# Swapping residues in a minibinder against a C1q domain-containing protein

The target is a C1q domain-containing protein, or possibly one domain of it, from an unclassified Picosynechococcus.

Target sequence: MLRGLIKPDGTIYSGSGFTSRKISTGLYEITFSTRFADHPAVIATQDFPNTVNSSGGDTRDNAVVVDISQRKCRIKCGGGSGSASDRYFSFLAIGLR

Starting binder sequence: MDREIERQFANMSDDEIEEFLRTGVLPGFGRYSPEMVREFQRFYRNALRGPTSAQYRRGDRLVQTSDPREILAAMAPAAYREMQQ

Predicted complex (target, then binder):
């Protein structure tokens, strides 16, 4: 299992076993350091460090998993208007390696 | 085995989901690690608020979902296989 928290600029806040970069506004690429044996399950969520019990954010905000292979995935973060937006997000990639 | 785990989550009541999140026990499959249980709890709770999605393989199809129960169905089979390595 890989897990990470990614900053809005595409750099890693926490986690290991992958690299991360921002490709464009709100679009991030996670490259797995070790290839999965088959297609992993990838889960992404927008995450705001230090926002315990927050009611903030727009319910239309999302972290969309948009491109998965055994080697990499892409995650697209959006704001309430549906526009791509730079965000903190967390992800898991789960599977056999 | 993946379909059986997925089917269990589809058929669970809300109370059964909360018991699973509390204990990490999946009937017929055993107990998930405390680390994995924390991830189930975090992603399920975030999915209830909306800013969460998953993509995972179901048979020969890729499935995209934002439904909290389907988030668990995405995580649990893959996590079970990983535990058995």
């Amino acid at each position: 299992m890989l897990r990470g928290l990614i900053k809005p600029d595409g750099t890693i806040y926490s986690g290991s076993g992958f690299t991360s970069r921002k490709i464009s506004t709100g679009l991030y690429e996670i490259t797995f350091s070790t290839r999965f044996a088959d297609h992993p399950a990838v889960i992404a969520t927008q995450d705001f460090p230090n926002t315990v019990n927050s009611s903030g954010g727009d319910t239309r905000d999302n972290a969309v998993v948009v491109d998965i292979s055994q080697r990499k995935c892409r995650i697209k973060c959006g704001g309430g208007s549906g526009s791509a937006s730079d965000r903190y997000f967390s992800f898991l990639a789960i599977g056999l390696r | 085995m993946d379909r059986e785990i997925e089917r269990q989550f589809a058929n669970m009541s809300d109370d059964e989901i909360e018991e699973f999140l509390r204990t990490g026990v999946l009937p017929g499959f055993g107990r998930y690690s405390p680390e994995m249980v924390r991830e189930f709890q975090r992603f399920y709770r975030n999915a209830l608020r909306g800013p969460t999605s998953a993509q995972y393989r179901r048979g020969d199809r890729l499935v995209q979902t934002s439904d909290p129960r389907e988030i668990l169905a995405a995580m649990a089979p893959a996590a079970y296989r990983e535990m058995q390595q």

All structures and effects on binding here are computational predictions, not measurements.

## Mutant 1

What does E35Q/S53I/Q55L do to the starting binder, our first incumbent?

Predicted binding is far weaker, and the mutant cannot be placed reliably on the target. In the incumbent, E35 in helix 3 forms a salt bridge with target R3, while S53 and Q55 in strand 1 hydrogen-bond to the target backbone around V65. Isoleucine and leucine side chains cannot make such bonds, which may explain the loss, but the swaps cannot be judged separately.

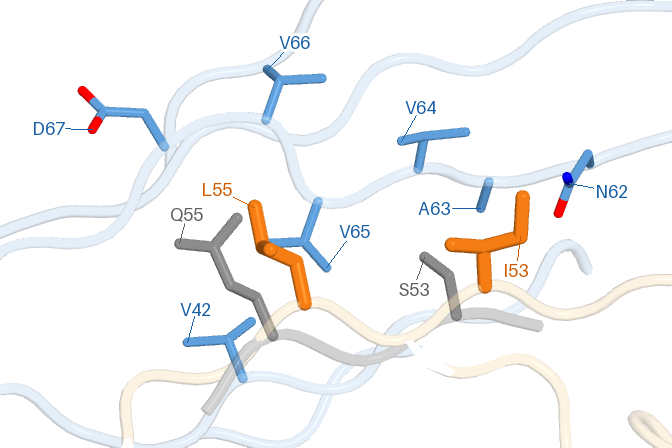
Q55L and S53I near target V42, A63 and V65, with old side chains gray, new ones orange and target residues blue. In every panel, a dashed line is a polar contact in that particular model; the text counts only contacts that most of the models share.

## Mutant 2

How does E39Q/P51N/I71L compare with the incumbent?

The modelled interface improves greatly, and this mutant becomes the incumbent. In the loop before strand 1, N51 keeps proline's backbone pairing with target Q46 and adds side-chain hydrogen bonds to target T45 and the Q46 backbone. In helix 3, Q39 gives up a salt bridge with target R3 but lies against target M1 and L92. In helix 4, L71 meets target I43, as isoleucine did. The new hydrogen bonds are a plausible source of the gain, though N51 is not tested alone.

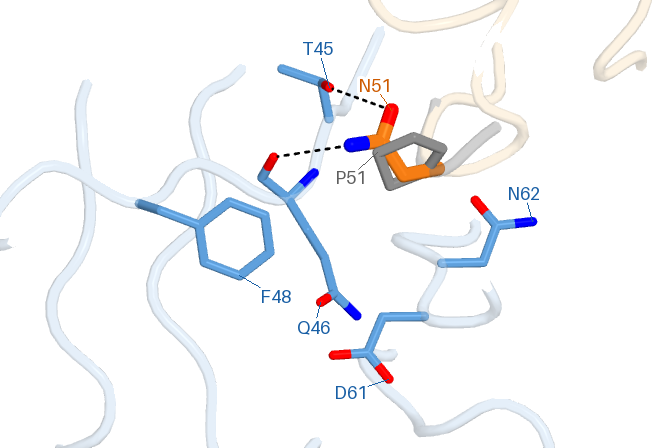
P51N beside target T45, Q46 and N62.

## Mutant 3

What happens when L71I restores the original residue in helix 4?

Predicted binding is stronger, so the reversal is kept and the incumbent now carries only E39Q/P51N. The contacts offer little explanation: I71 only grazes target I43, and binder F43 loses target S90 and F91, although binder Q55 gains target D67. The previous gain evidently did not need leucine.

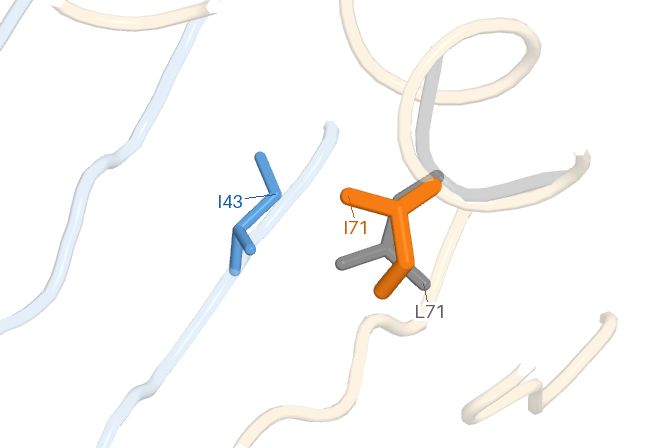
L71I beside target I43.

## Mutant 4

What is the effect of N46K/Q64M/A78Y?

This is expected to be a much weaker binder than the incumbent. In helix 3, N46 hydrogen-bonds to target T45 and D47, whereas lysine bonds to the target Q46 backbone instead. In strand 2, M64 loses glutamine's bond to the target V65 backbone. In helix 4, Y78 extends beyond target I94 to P40 and A41. The extra packing may not make up for the disrupted polar contacts, but no single swap can be blamed.

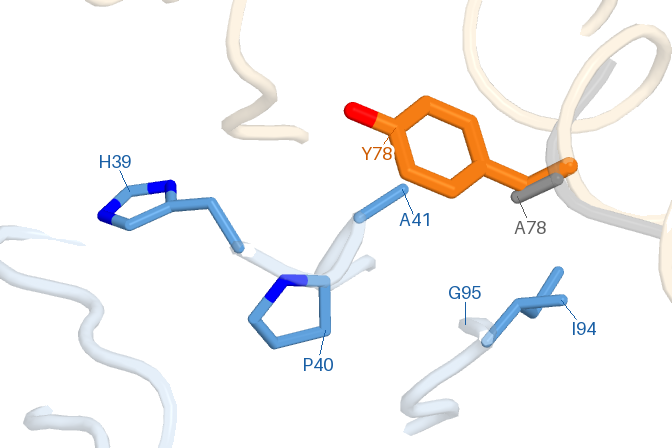
A78Y near target P40, A41 and I94.

## Mutant 5

How does the binder respond to T52A/A74I/E82L?

The modelled interface deteriorates sharply. In strand 1, A52 still touches target T45 but lacks the hydroxyl that bonded to it, and binder N51 loses its side-chain bond there too. In helix 4, I74 gains contact with target I43, while L82 keeps target M1 but drops glutamate's bonds to the M1 and G95 backbone. The thinner network around target T45 is one possible cause.

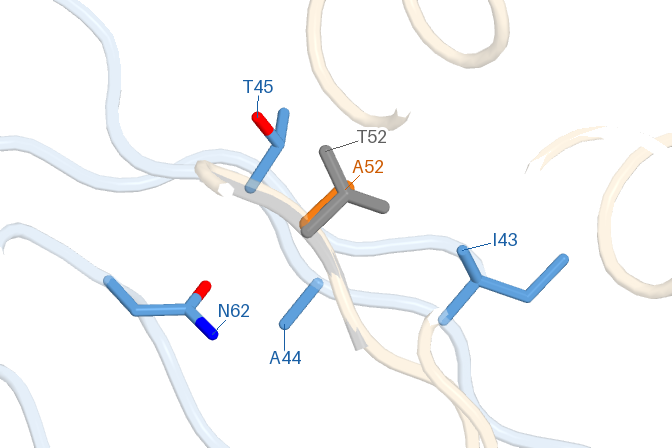
T52A near target A44, T45 and N62.

## Mutant 6

What does P77V, in helix 4, change?

Predicted binding is about the same, and the incumbent stays. Neither proline nor valine touches the target consistently, which probably explains the tolerance. Binder R81 loses target L96, and binder E82 loses target I94 and its bond to the G95 backbone, so those contacts seem dispensable.

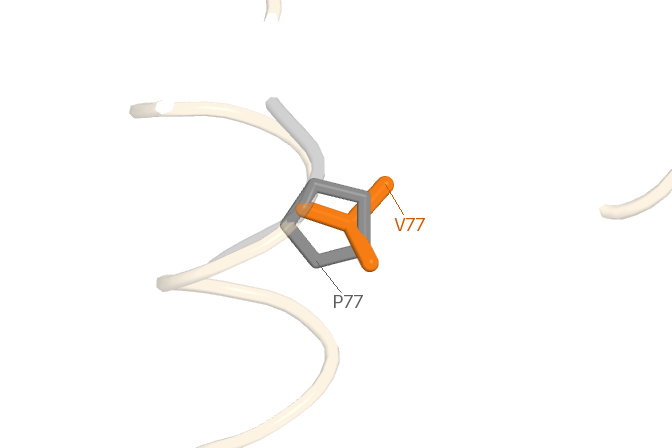
P77V, with no target residue close enough to be drawn.

## Mutant 7

Where does N51R/R57I/E82A stand against the incumbent?

It is expected to be a far weaker binder. R51 retains backbone bonds to target T45 and Q46 but not asparagine's side-chain bond to T45. In strand 1, I57 rests against target H39 in place of arginine's salt bridge with target D38. A82 merely brushes target G95 and L96. Any of these lost polar contacts could contribute.

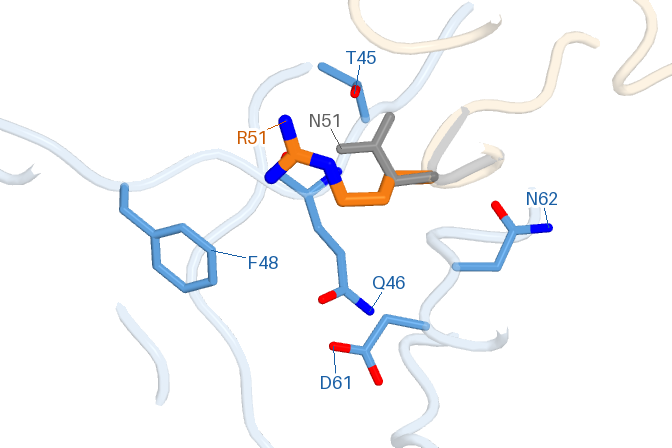
N51R beside target T45, Q46 and N62.

## Mutant 8

What follows from T52Y on its own?

Predicted binding is much weaker, with no dependable arrangement for the complex. The incumbent's T52 nestles against target T45 and hydrogen-bonds to it, while its backbone bonds to target N62. Tyrosine also has a hydroxyl, but at the far end of a bulky ring. Taken with the alanine in mutant 5, this suggests a site that needs a small side chain with a hydroxyl near the backbone.

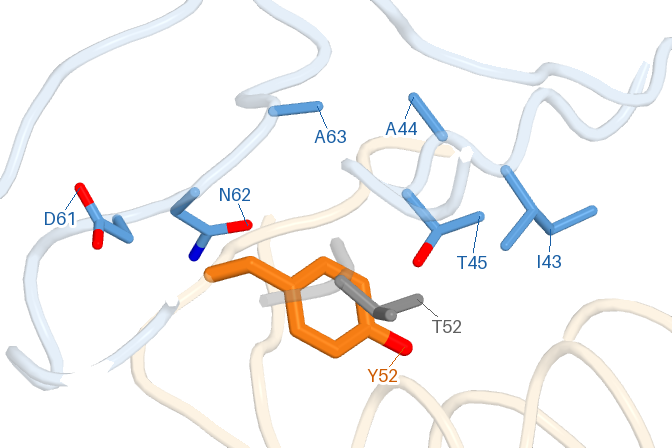
T52Y, laid onto the earlier design's pose, near target T45, D61 and N62.

## Mutant 9

How does L62G/Q64E/Q85R fare?

The modelled interface deteriorates badly, and the binder's position becomes uncertain. In the incumbent, strand 2 uses L62 to cover target I68 and Q64 to bond to the target V65 backbone, while the terminal Q85 touches target L96. Glycine removes a hydrophobic side chain and may loosen the strand, glutamate lacks glutamine's hydrogen-bond donor, and arginine adds charge beside a leucine. Which matters most is unresolved.

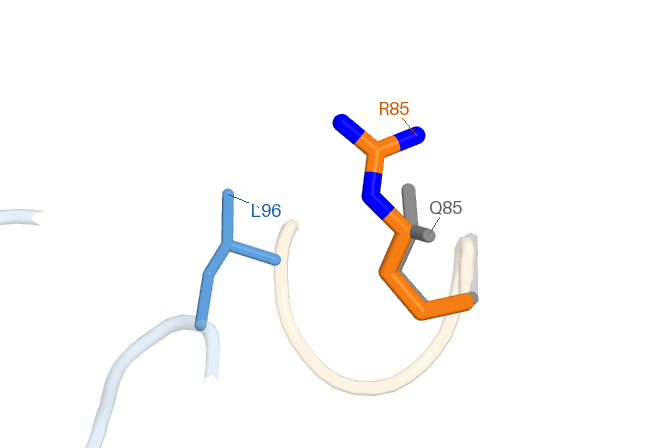
Q85R beside target L96.

## Mutant 10

What does E82Y do near the end of helix 4?

The mutant is expected to bind about as well as the incumbent, which is retained. Tyrosine stays against target M1 but gives up glutamate's backbone-directed hydrogen bonds and its contact with target I94 and G95. Those bonds therefore look optional, which points toward the other swaps in mutants 5 and 7, although leucine and alanine need not behave like tyrosine.

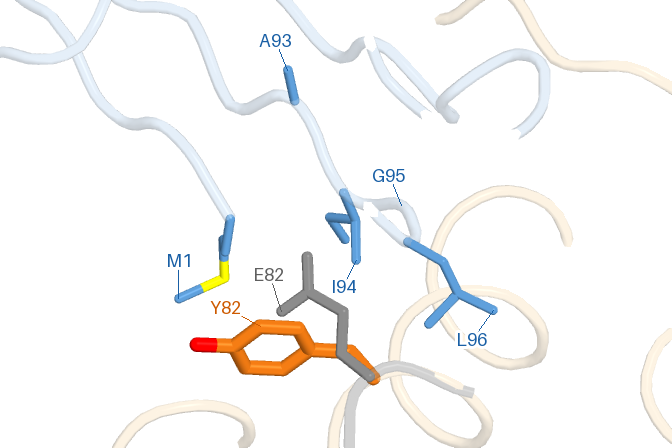
E82Y near target M1, I94 and G95.

## Mutant 11

What is the result of M75F, in the middle of helix 4?

Predicted binding is far weaker. Methionine lies against target I43 and I94, and phenylalanine keeps both while adding A41 and V42. Meanwhile, binder Q39 loses target M1 and binder E82 loses target G95. The contacts alone do not explain so large a drop, but a rigid ring may fit this hydrophobic patch less well than a flexible chain.

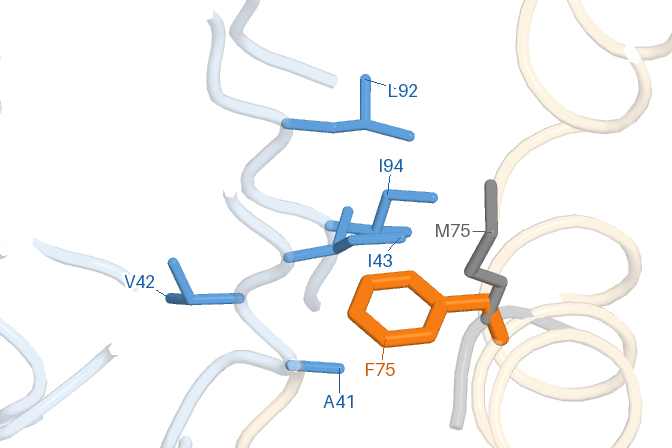
M75F near target A41, V42, I43 and I94.

## Mutant 12

What happens with the combination R57E/S66D/M75F?

The modelled interface again deteriorates greatly relative to the incumbent. E57 hydrogen-bonds to target H39 but, being negative, cannot keep the salt bridge with target D38. In the loop after strand 2, D66 loses serine's faint contact with target N62. F75 now meets target I43, L92 and I94. Since M75F is damaging alone, this result says little about the other swaps.

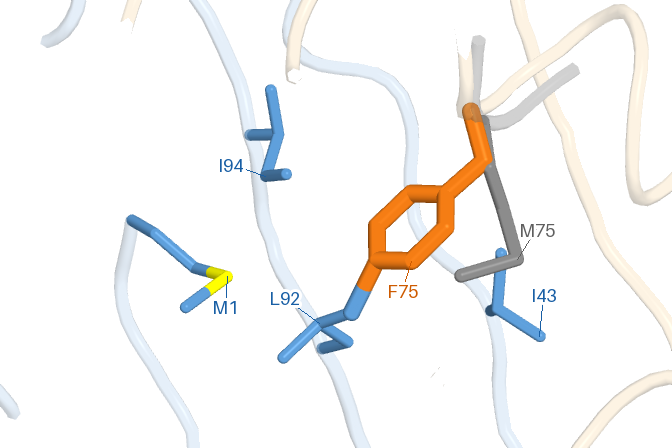
M75F near target I43, L92 and I94.

## Mutant 13

How does N46V alone affect the design?

The result is expected to be a much weaker binder. Valine touches target T45 but cannot form asparagine's hydrogen bonds to T45 and D47. Binder N51 also loses its side-chain bond to target T45, and binder R57 its salt bridge with target D38. The same losses accompany lysine in mutant 4, suggesting that a short amide at position 46 helps organize the polar network.

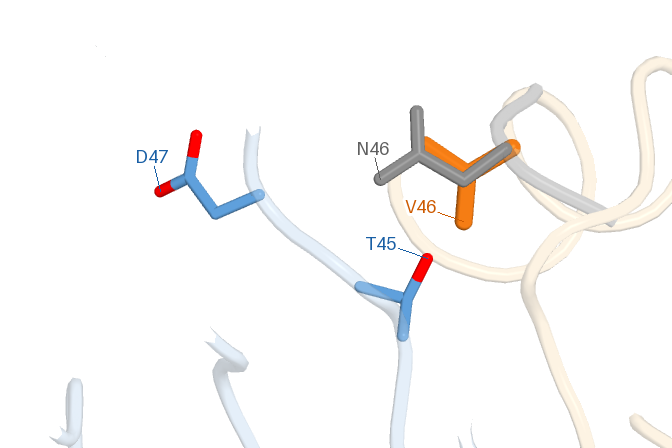
N46V beside target T45 and D47.

## Mutant 14

What comes of M36W/L62W/E82T?

Predicted binding is weaker. In helix 3, W36 adds target I94 to methionine's contact with target M1, and in strand 2, W62 reaches target H39 as well as I68. T82 keeps only a contact with target G95. Elsewhere, binder R57 loses its salt bridge and binder Q55 loses target D67. The large rings may displace their neighbours, though the swaps are not separated.

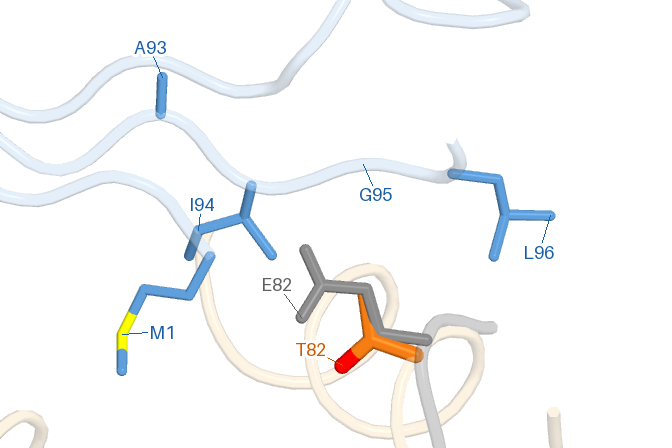
E82T near target M1, I94 and G95.

## Mutant 15

How does G50L/Y56F/A78W compare?

The modelled interface deteriorates severely, leaving no trustworthy picture of the complex. In the incumbent, the loop residue G50 skims target D61 and N62, Y56 in strand 1 lies against target A41, and A78 meets target I94. Y56F removes only a hydroxyl, whereas the other swaps add considerable bulk at small positions. Crowding is a reasonable guess, and would also fit A78Y in mutant 4.

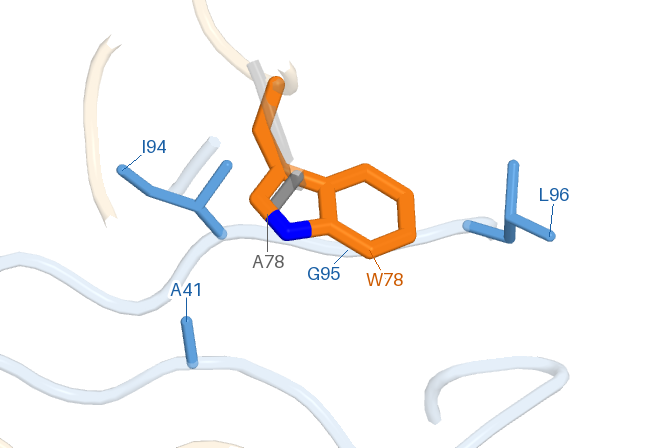
A78W near target A41, I94 and L96.

## Mutant 16

What does F43M/Q55R/S66T do?

Predicted binding is stronger, and this mutant becomes the incumbent. In helix 3, M43 keeps phenylalanine's contacts with target I43, T45 and L92, losing A44. R55 preserves the bonds to the target V42 and V65 backbone and lies along target V65, D67 and I68, now adding V66. Its positive charge may suit the acidic D67, although no salt bridge is modelled. T66, like serine, only grazes target N62, and binder Q64 loses its bond to the target V65 backbone. The credit belongs to the swaps as a group.

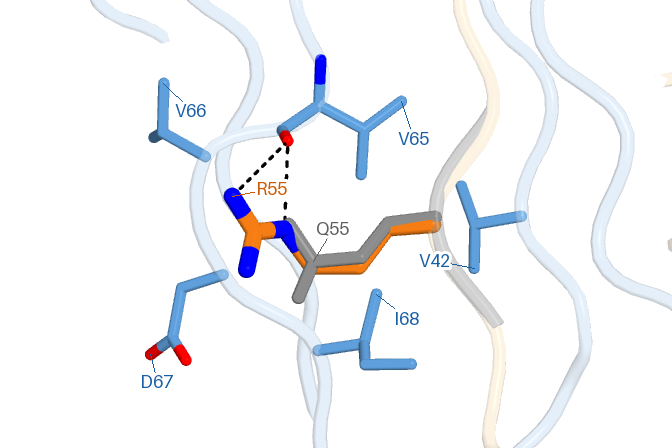
Q55R near target V42, V65, V66, D67 and I68.

## What this target wants from a binder

The best design overall is mutant 16, which carries E39Q/F43M/P51N/Q55R/S66T and is expected to be a far stronger binder than the starting design.

Final binder sequence: MDREIERQFANMSDDEIEEFLRTGVLPGFGRYSPEMVRQFQRMYRNALRGNTSARYRRGDRLVQTTDPREILAAMAPAAYREMQQ

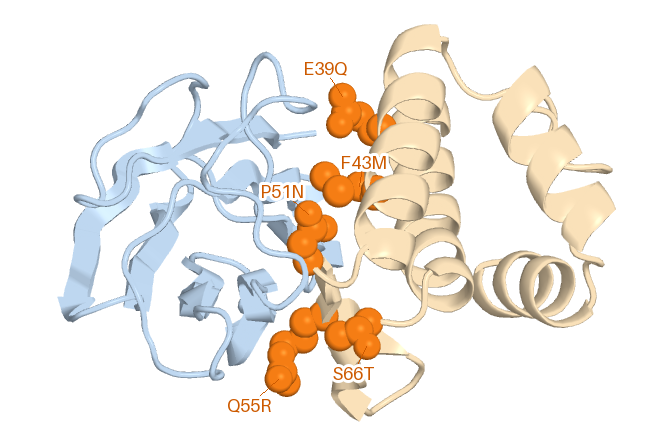
The whole final complex, with the target pale blue, the binder pale orange and side chains that differ from the start as orange spheres.

The predictions favor a binder strand that pairs with the target backbone at V42 and A44, with hydrogen-bonding side chains directed toward the backbone around V65: serine at binder position 53, and arginine or glutamine at 55. Around target T45, Q46 and D47, they favor short polar side chains, namely binder N46, N51 and T52. Single swaps support N46 and T52, while the case for N51 comes from combinations. The best design also keeps salt bridges from binder E35, R42 and R57 to target R3, D47 and D38, respectively, though none is tested alone.

Over the hydrophobic patch of target I43, L92 and I94, the predictions favor moderate size: methionine at binder position 75, isoleucine over leucine at 71 and, less certainly, methionine at 43 and alanine at 78. Binder position 77 tolerates valine, and 82 tolerates tyrosine. The swaps to avoid are those that strip hydrogen bonds from around target T45 or put rings at binder positions 52 and 75, and perhaps 78. Touching more of this target does not by itself make predicted binding stronger.